User: The target is shikimate kinase from Sporichthya: MERIALLGLMGSGKTTVGERLALRLGWTYRDNDGELLARFGASAAQLKDRNGLDALHAAEAAVLLDLLNSEERSVLTAAASTVESLTCRRVLAERAFVVWLRADARTLAARATEGSGRPWNDDVEAQLRTQVEYRYPLLEQLADLTVDTTDLDGERVAEQIAEAVSSPVVSSPAGVPAAAGPRRGRPARHAG

The starting design is an 87-residue minibinder: MDDRKEKLEKFKFYFLVEFYLFKFDYKSGFPPGDFDEESLKSLLKTFKFFKTFSEDDRKEFLDEFKEKYPGDDSEVAKFFLDFFLNN

This is the structural model for those sequences.
């Protein structure tokens, strides 16, 4: 296995786990937000404000696909929106060991608001519950490993992942053909 | 605020999304000219946006883009520009 992709909603601990896991393996760490900034010269918030949410999701998908086509051994984080892209899911399944860092919406909301410095509000939890409804079935089908992070110790989670990927048979997707042909849908990126 | 600068930054975003999607196909061994209909529409829309800039702004942008991708990625950037500019 040459690549580990960490998926999960905002507040799932992707950055903490990803940094610790990359250090344990001696691999490069690629943070989605940092890679977005490096490529587009703008943060996710700036891109959303300037170009809209659909455009942000297109950029996040483009970043993920670029990272998945690297020859580098890496631990990467994927933006949560990318799981909704059929192309991203197919390429993730073909080119990475996918780890889902799962937590319930209430736990995610508490972590997300604490990290932002904003007080808790029910709108954040409600938004995350909506994302859980849409995204968790997709994550469950995509993930090679699911780790519950409700009582997250980032080092313990990283250790568990490192052990799972060291097994000689864990990372082999059975019967997956060579990369699909060139005619694939792209995320929407222009208004109208 | 400078409307020209804001417009250029908006264009750069769309152009870079198109470039990274093209790079993915190229590096994956897919023929870069074999786009589906929706991808071709998006590329054409971005090209039409590019043509709304002055010749000087277009040249400056293209020179800046070429300088950003030396080495191994320069071949991909060259193929992308040839394909993009011939729409």
């Amino acid at each position: 296995m040459e690549r580990i992709a960490l998926l999960g909603l905002m507040g799932s601990g992707k950055t903490t786990v990803g940094e610790r896991l990359a250090l344990r393996l001696g691999w490069t760490y690629r943070d989605n937000d940092g890679e977005l900034l490096a490529r587009f010269g703008a943060s996710a918030a700036q891109l959303k404000d300037r170009n809209g949410l659909d455009a942000l999701h297109a950029a996040e998908a483009a970043v993920l696909l670029d990272l998945l086509n690297s020859e580098e051994r890496s631990v990467l984080t994927a933006a949560a929106s990318t799981v909704e892209s059929l192309t991203c899911r197919r390429v993730l399944a073909e080119r990475a060991f996918v780890v889902w860092l799962r937590a319930d919406a209430r736990t995610l909301a508490a972590r997300a608001t604490e990290g932002s410095g904003r007080p808790w509000n029910d709108d954040v939890e409600a938004q995350l519950r909506t994302q859980v409804e849409y995204r968790y079935p997709l994550l469950e089908q995509l993930a090679d490993l699911t780790v519950d992070t409700t009582d997250l110790d980032g080092e313990r989670v990283a250790e568990q992942i490192a052990e799972a990927v060291s097994s000689p048979v864990v990372s082999s997707p059975a019967g997956v053909p060579a990369a699909a042909g060139p005619r694939r849908g792209r995320p929407a990126r222009h208004a109208g | 605020m400078d409307d020209r600068k804001e417009k250029l930054e908006k264009f750069k975003f769309y152009f870079l999304v198109e470039f990274y999607l093209f790079k993915f196909d190229y590096k994956s061994g897919f023929p870069p000219g074999d786009f589906d209909e929706e991808s071709l529409k998006s590329l054409l829309k971005t090209f039409k946006f590019f043509k709304t800039f002055s010749e000087d702004d277009r040249k400056e942008f293209l020179d800046e883009f070429k300088e950003k991708y030396p080495g191994d990625d320069s071949e991909v950037a060259k193929f992308f520009l040839d394909f993009f500019l011939n729409n």

How does it sit on the target?

Model: Every structure and binding effect described here is computed, not measured. Binder helix 1 lies against a helical patch, with F13, L16 and V17 around target F40, Y20 against target R39 and D66, and F24 against target L65, N69, V91 and R95. Binder E18, D25 and D34 form salt bridges with arginines in the target's C-terminal tail. Each variant is compared with the parent, the best design so far.

User: I need a binder at least as good as the parent. Does Y20→H, at the contact with target R39 and D66, clear that bar?

Model: No, it is predicted to fall far short. No reliable binding pose emerges. Histidine's smaller, more polar ring probably cannot replace tyrosine's packing.

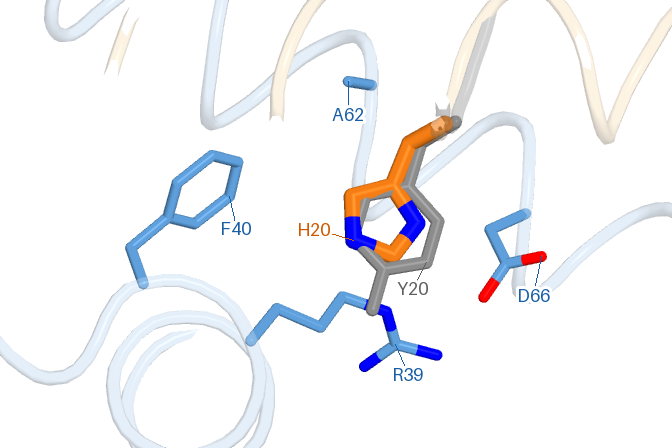
Y20→H near target R39, F40 and D66, with the old side chain gray, the new one orange and target residues blue. These views use one predicted model apiece and draw its polar contacts as dashes; some don't hold up in repeat predictions, and the text doesn't count them.

User: Does Y20→D, replacing the same tyrosine, raise, lower or preserve binding?

Model: It lowers predicted binding sharply, and the binder's placement becomes uncertain. Aspartate removes the ring and may also repel target D66.

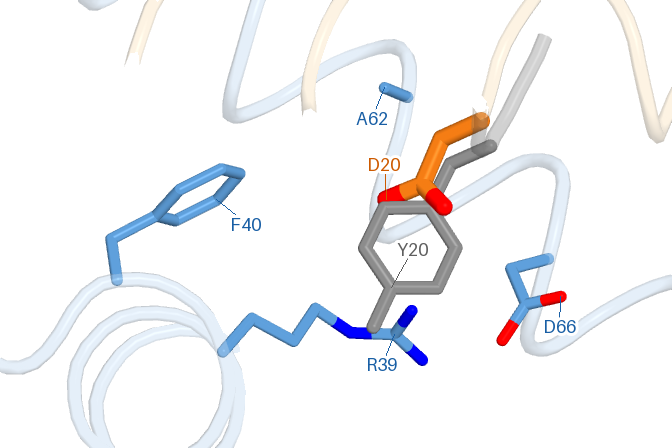
Y20→D beside target R39, F40, A62 and D66.

User: Binder D25 forms a salt bridge with target R184. If D25→Y were built, would it beat the parent?

Model: Probably not; they come out about even. The tyrosine only grazes target T87, the pose shifts, and binder E18 and D34 lose their bridges to target R186 and R183. These tail pairings seem to add little.

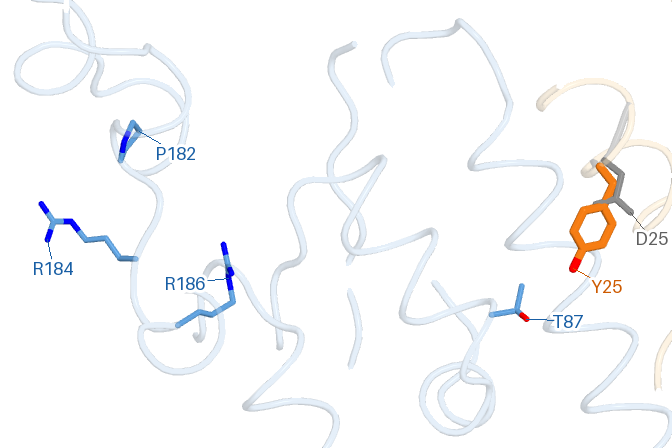
D25→Y with target T87, R184 and R186.

User: Binder D34 pairs with target R183. Is the charge reversal D34→K at least as good as the parent?

Model: Yes, it is predicted to match it. The lysine finds no lasting partner, and binder E18 loses its bridge to target R186, suggesting that neither pairing is essential.

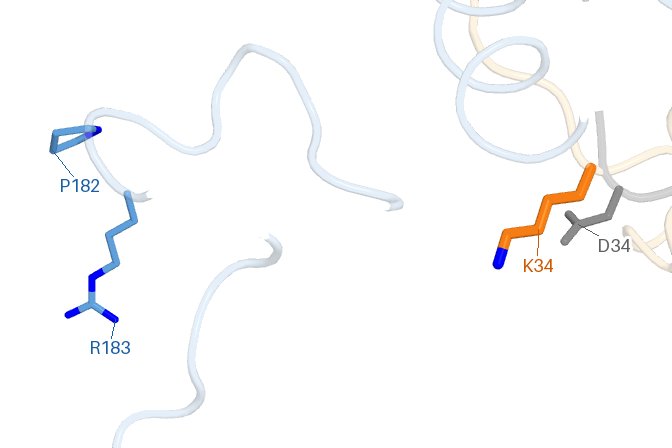
D34→K near target P182 and R183.

User: What does D34→E, which keeps the charge facing target R183, do to binding?

Model: It preserves predicted binding. Glutamate makes no stable target contact. Binder K68 gains a hydrogen bond to the backbone of target R39, while binder E18 loses its bridge to target R186. Charge alone apparently does not secure the tail.

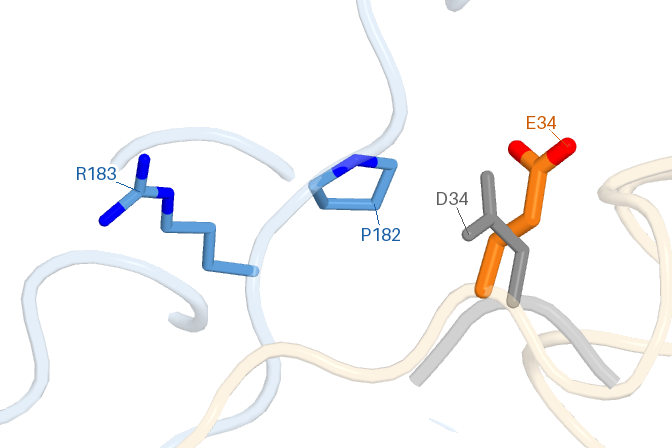
D34→E near target P182 and R183.

User: Binder K27 only brushes target N69. Would K27→F beat the parent?

Model: Probably not; the predictions are level. Phenylalanine meets target N69 just as lightly, and binder D34 loses its salt bridge. The position seems too peripheral to bury a ring.

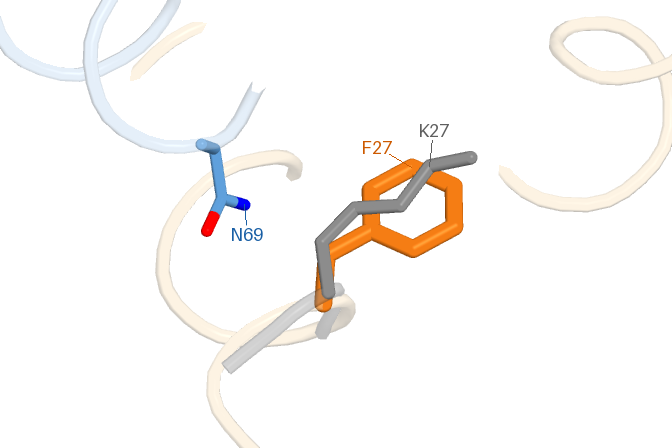
K27→F beside target N69.

User: Binder L8, in helix 1, has no consistent target contact. Does L8→M hold up against the parent?

Model: Yes, it matches it in the predictions. Methionine also stays off the target, which likely explains the tolerance, although the bridges to target R183 and R186 disappear.

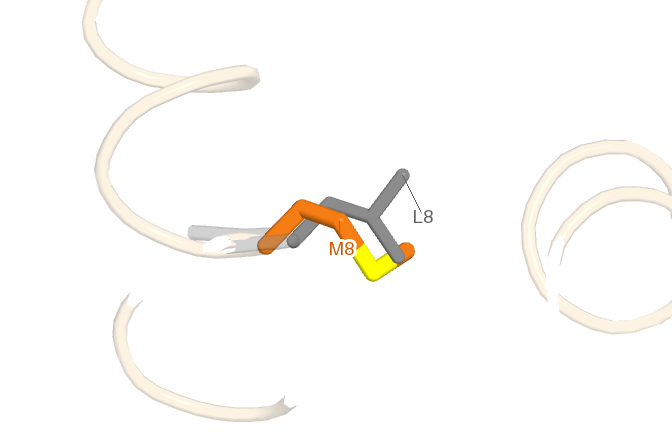
L8→M, with no target residue close enough to draw.

User: Does D34→L, removing the charge that pairs with target R183, raise, lower or preserve binding?

Model: Computed binding is preserved. Leucine has no persistent target contact. With acidic, basic and hydrophobic residues all tolerated, this loop position appears to contribute little.

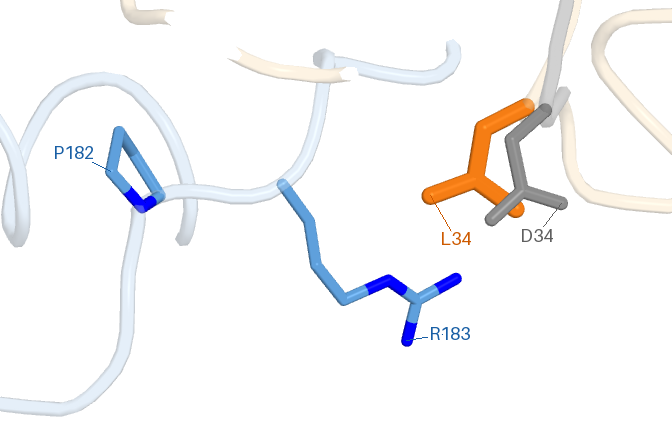
D34→L near target P182 and R183.

User: Would Y20→N, putting a neutral amide where tyrosine meets target R39 and D66, outdo the parent?

Model: Probably not; it is expected to fall far short, with no dependable pose. Since histidine, aspartate and asparagine all fare badly, losing the large ring is a likelier cause than charge.

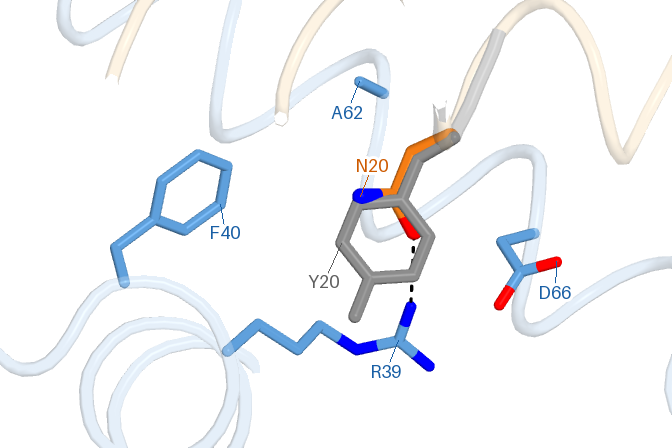
Y20→N beside target R39, F40, A62 and D66.

User: Binder E18 bridges to target R186 and R189. Does the shorter E18→D meet the parent's standard?

Model: Yes, predicted binding is about equal. Aspartate loses hold of the target and the pose shifts, with binder F30 meeting target R186 and binder D34 losing its bridge. The tail's salt bridges again look dispensable.

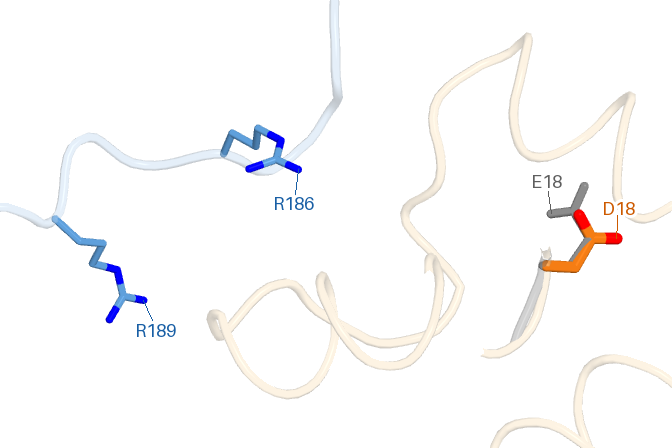
E18→D with target R186 and R189.

User: Binder V17 rests against target F40 and A59. Which way does V17→I move binding, if at all?

Model: It raises predicted binding greatly, and this variant becomes the parent. Isoleucine keeps both partners, and its extra carbon probably fills the hydrophobic space better. Binder Y20, K23 and D25 gain packing against target F40, D66 and R183, respectively, while the bridges to target R183 and R186 go.

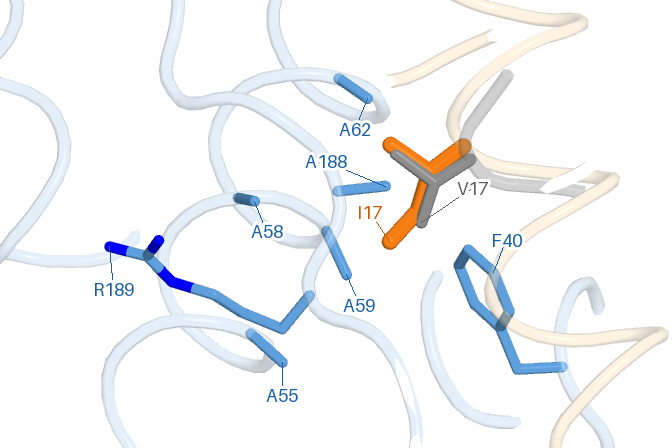
V17→I among target F40, A55, A58, A59 and A62.

User: Binder F13 touches target F40, L47, N51, A55 and A59. Would adding a hydroxyl with F13→Y beat the new parent?

Model: Most likely, yes; it is predicted to bind better and is carried forward with I17. Tyrosine trades target A55 and A59 for A42 and R50. Binder I17 now reaches target A55, while target N51 gains a backbone hydrogen bond with binder K10 and contact with binder Y14. The rearrangement may seat helix 1 better.

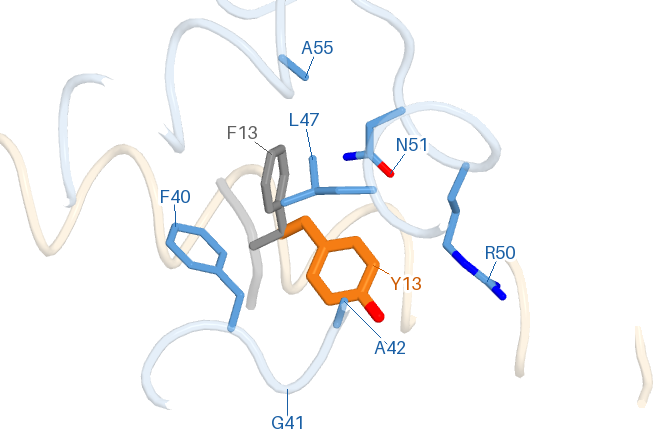
F13→Y among target F40, A42, L47, R50 and N51.

User: Binder S42, in helix 2, lies against target R189. Does S42→F at least equal the parent?

Model: No, its modelled binding falls far short. Phenylalanine contacts target H190, and binder D25 and F35 pick up target R186. These added tail contacts do not explain the loss.

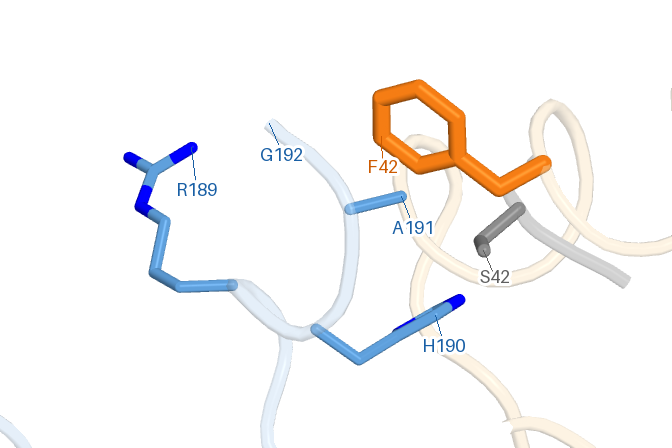
S42→F near target R189 and H190.

User: Binder L21 touches target A62, R186 and R189. Does L21→E strengthen, weaken or preserve binding?

Model: It weakens predicted binding severely. Glutamate forms a salt bridge with target R186 and a backbone hydrogen bond with target R183, and binder D36 meets target R184, but contact with target A62 is gone. Polar links to the tail seem a poor exchange for hydrophobic packing against the helix.

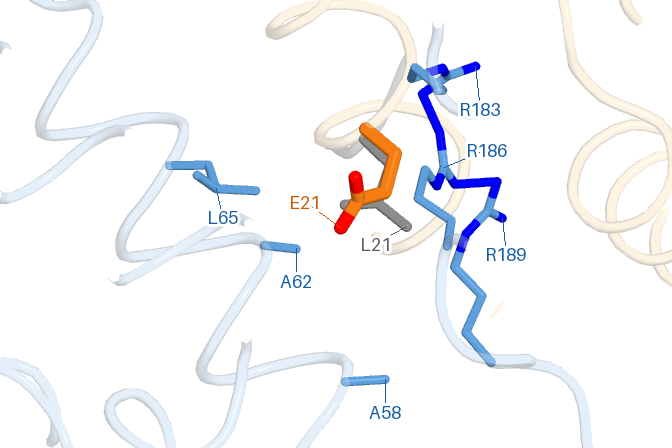
L21→E with target A62, R183, R186 and R189.

User: Binder Y13 contacts target F40, A42, L47, R50 and N51. If Y13→V were built, would it bind better than the parent?

Model: Most likely, yes; the prediction improves, and V13 joins I17 in the parent. Valine touches only target L47 and N51, so extra contact is not the reason. Both tyrosine and valine give up phenylalanine's contacts with target A55 and A59, perhaps leaving binder I17 more room.

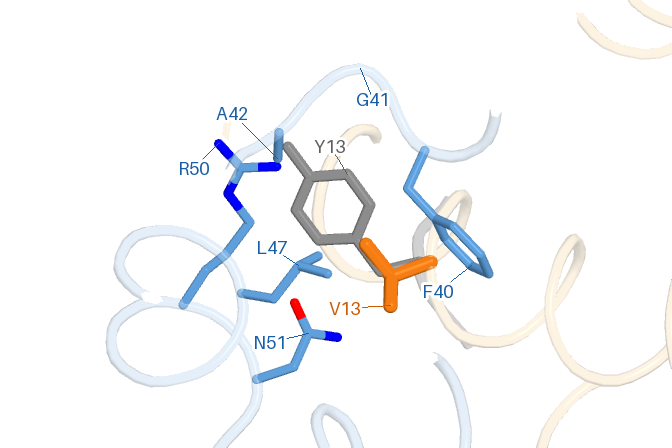
Y13→V among target F40, L47, R50 and N51.

User: In this parent, binder S42 has no regular target partner. Does S42→F clear the bar here?

Model: No, it is predicted to fall short. Phenylalanine finds no partner either, and the pose shifts. Its cost in both backgrounds might reflect bulk disturbing the binder around helix 2, though the contacts cannot settle that.

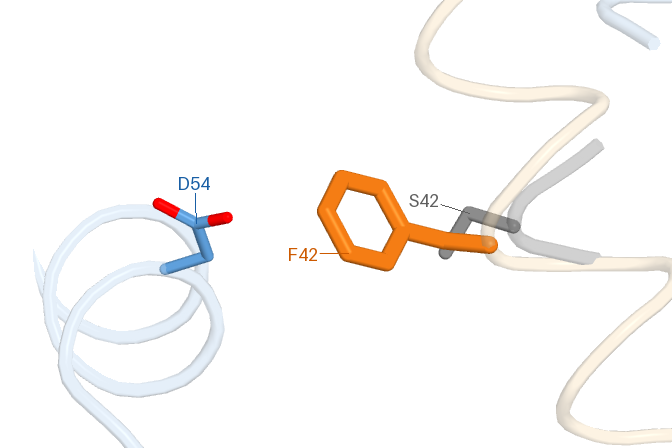
S42→F near target D54, with the old binder laid onto the new pose.

User: Binder Y14 leans on target N51 and hydrogen-bonds to its backbone. Does Y14→K raise, lower or preserve binding?

Model: It lowers predicted binding. Lysine only skims target N51, and packing is lost between binder E9 and target R50 and between binder I17 and target A55. The tyrosine probably steadies this end of helix 1.

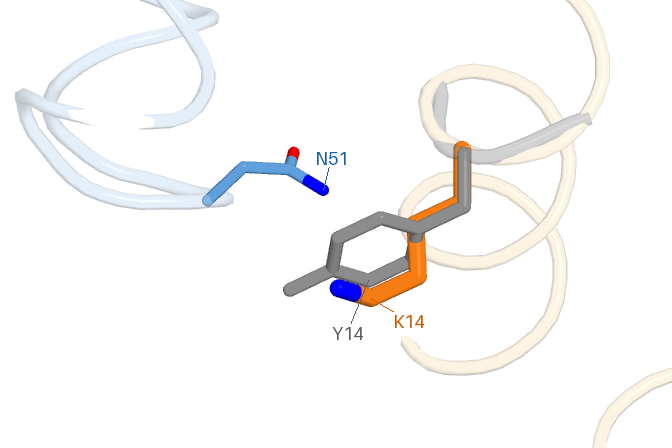
Y14→K beside target N51, with the old binder laid onto the new pose.

User: Which design is best overall?

Model: The one carrying V17→I and F13→V, the latter reached by way of tyrosine. It is predicted to bind far better than the start, and its interface is modelled with confidence.

Its sequence is: MDDRKEKLEKFKVYFLIEFYLFKFDYKSGFPPGDFDEESLKSLLKTFKFFKTFSEDDRKEFLDEFKEKYPGDDSEVAKFFLDFFLNN

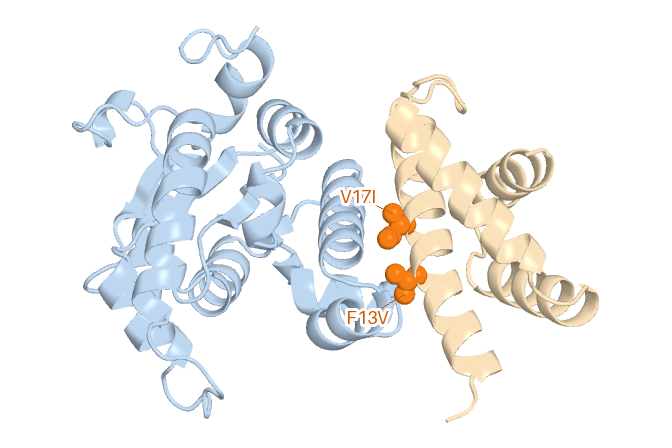
The whole final complex, with the target pale blue, the binder pale orange and the side chains changed by F13→V and V17→I as orange spheres.

User: What does this target want from a binder?

Model: The predictions favor a helix with a largely hydrophobic face laid across the target's helical patch. At its center, binder position 17 does better with isoleucine than valine, against target F40, A55, A58 and A59. Position 20 favors tyrosine's large ring across target R39, F40 and D66, and position 21 favors leucine over glutamate at target A62. Near target N51, the preferred pair is a compact valine at 13 and a hydrogen-bonding tyrosine at 14.

Other modelled contacts are untested by mutation. Binder L16 and F24 add hydrophobic packing, binder E9 and K23 form salt bridges with target R50 and D66, and binder S28 and K68 hydrogen-bond to target R95 and the backbone of target R39.

The predictions argue against smaller polar residues at binder position 20, glutamate at 21, lysine at 14 and phenylalanine at 42. They also give little reason to pursue salt bridges with the target's arginine-rich tail, which is absent from the final interface.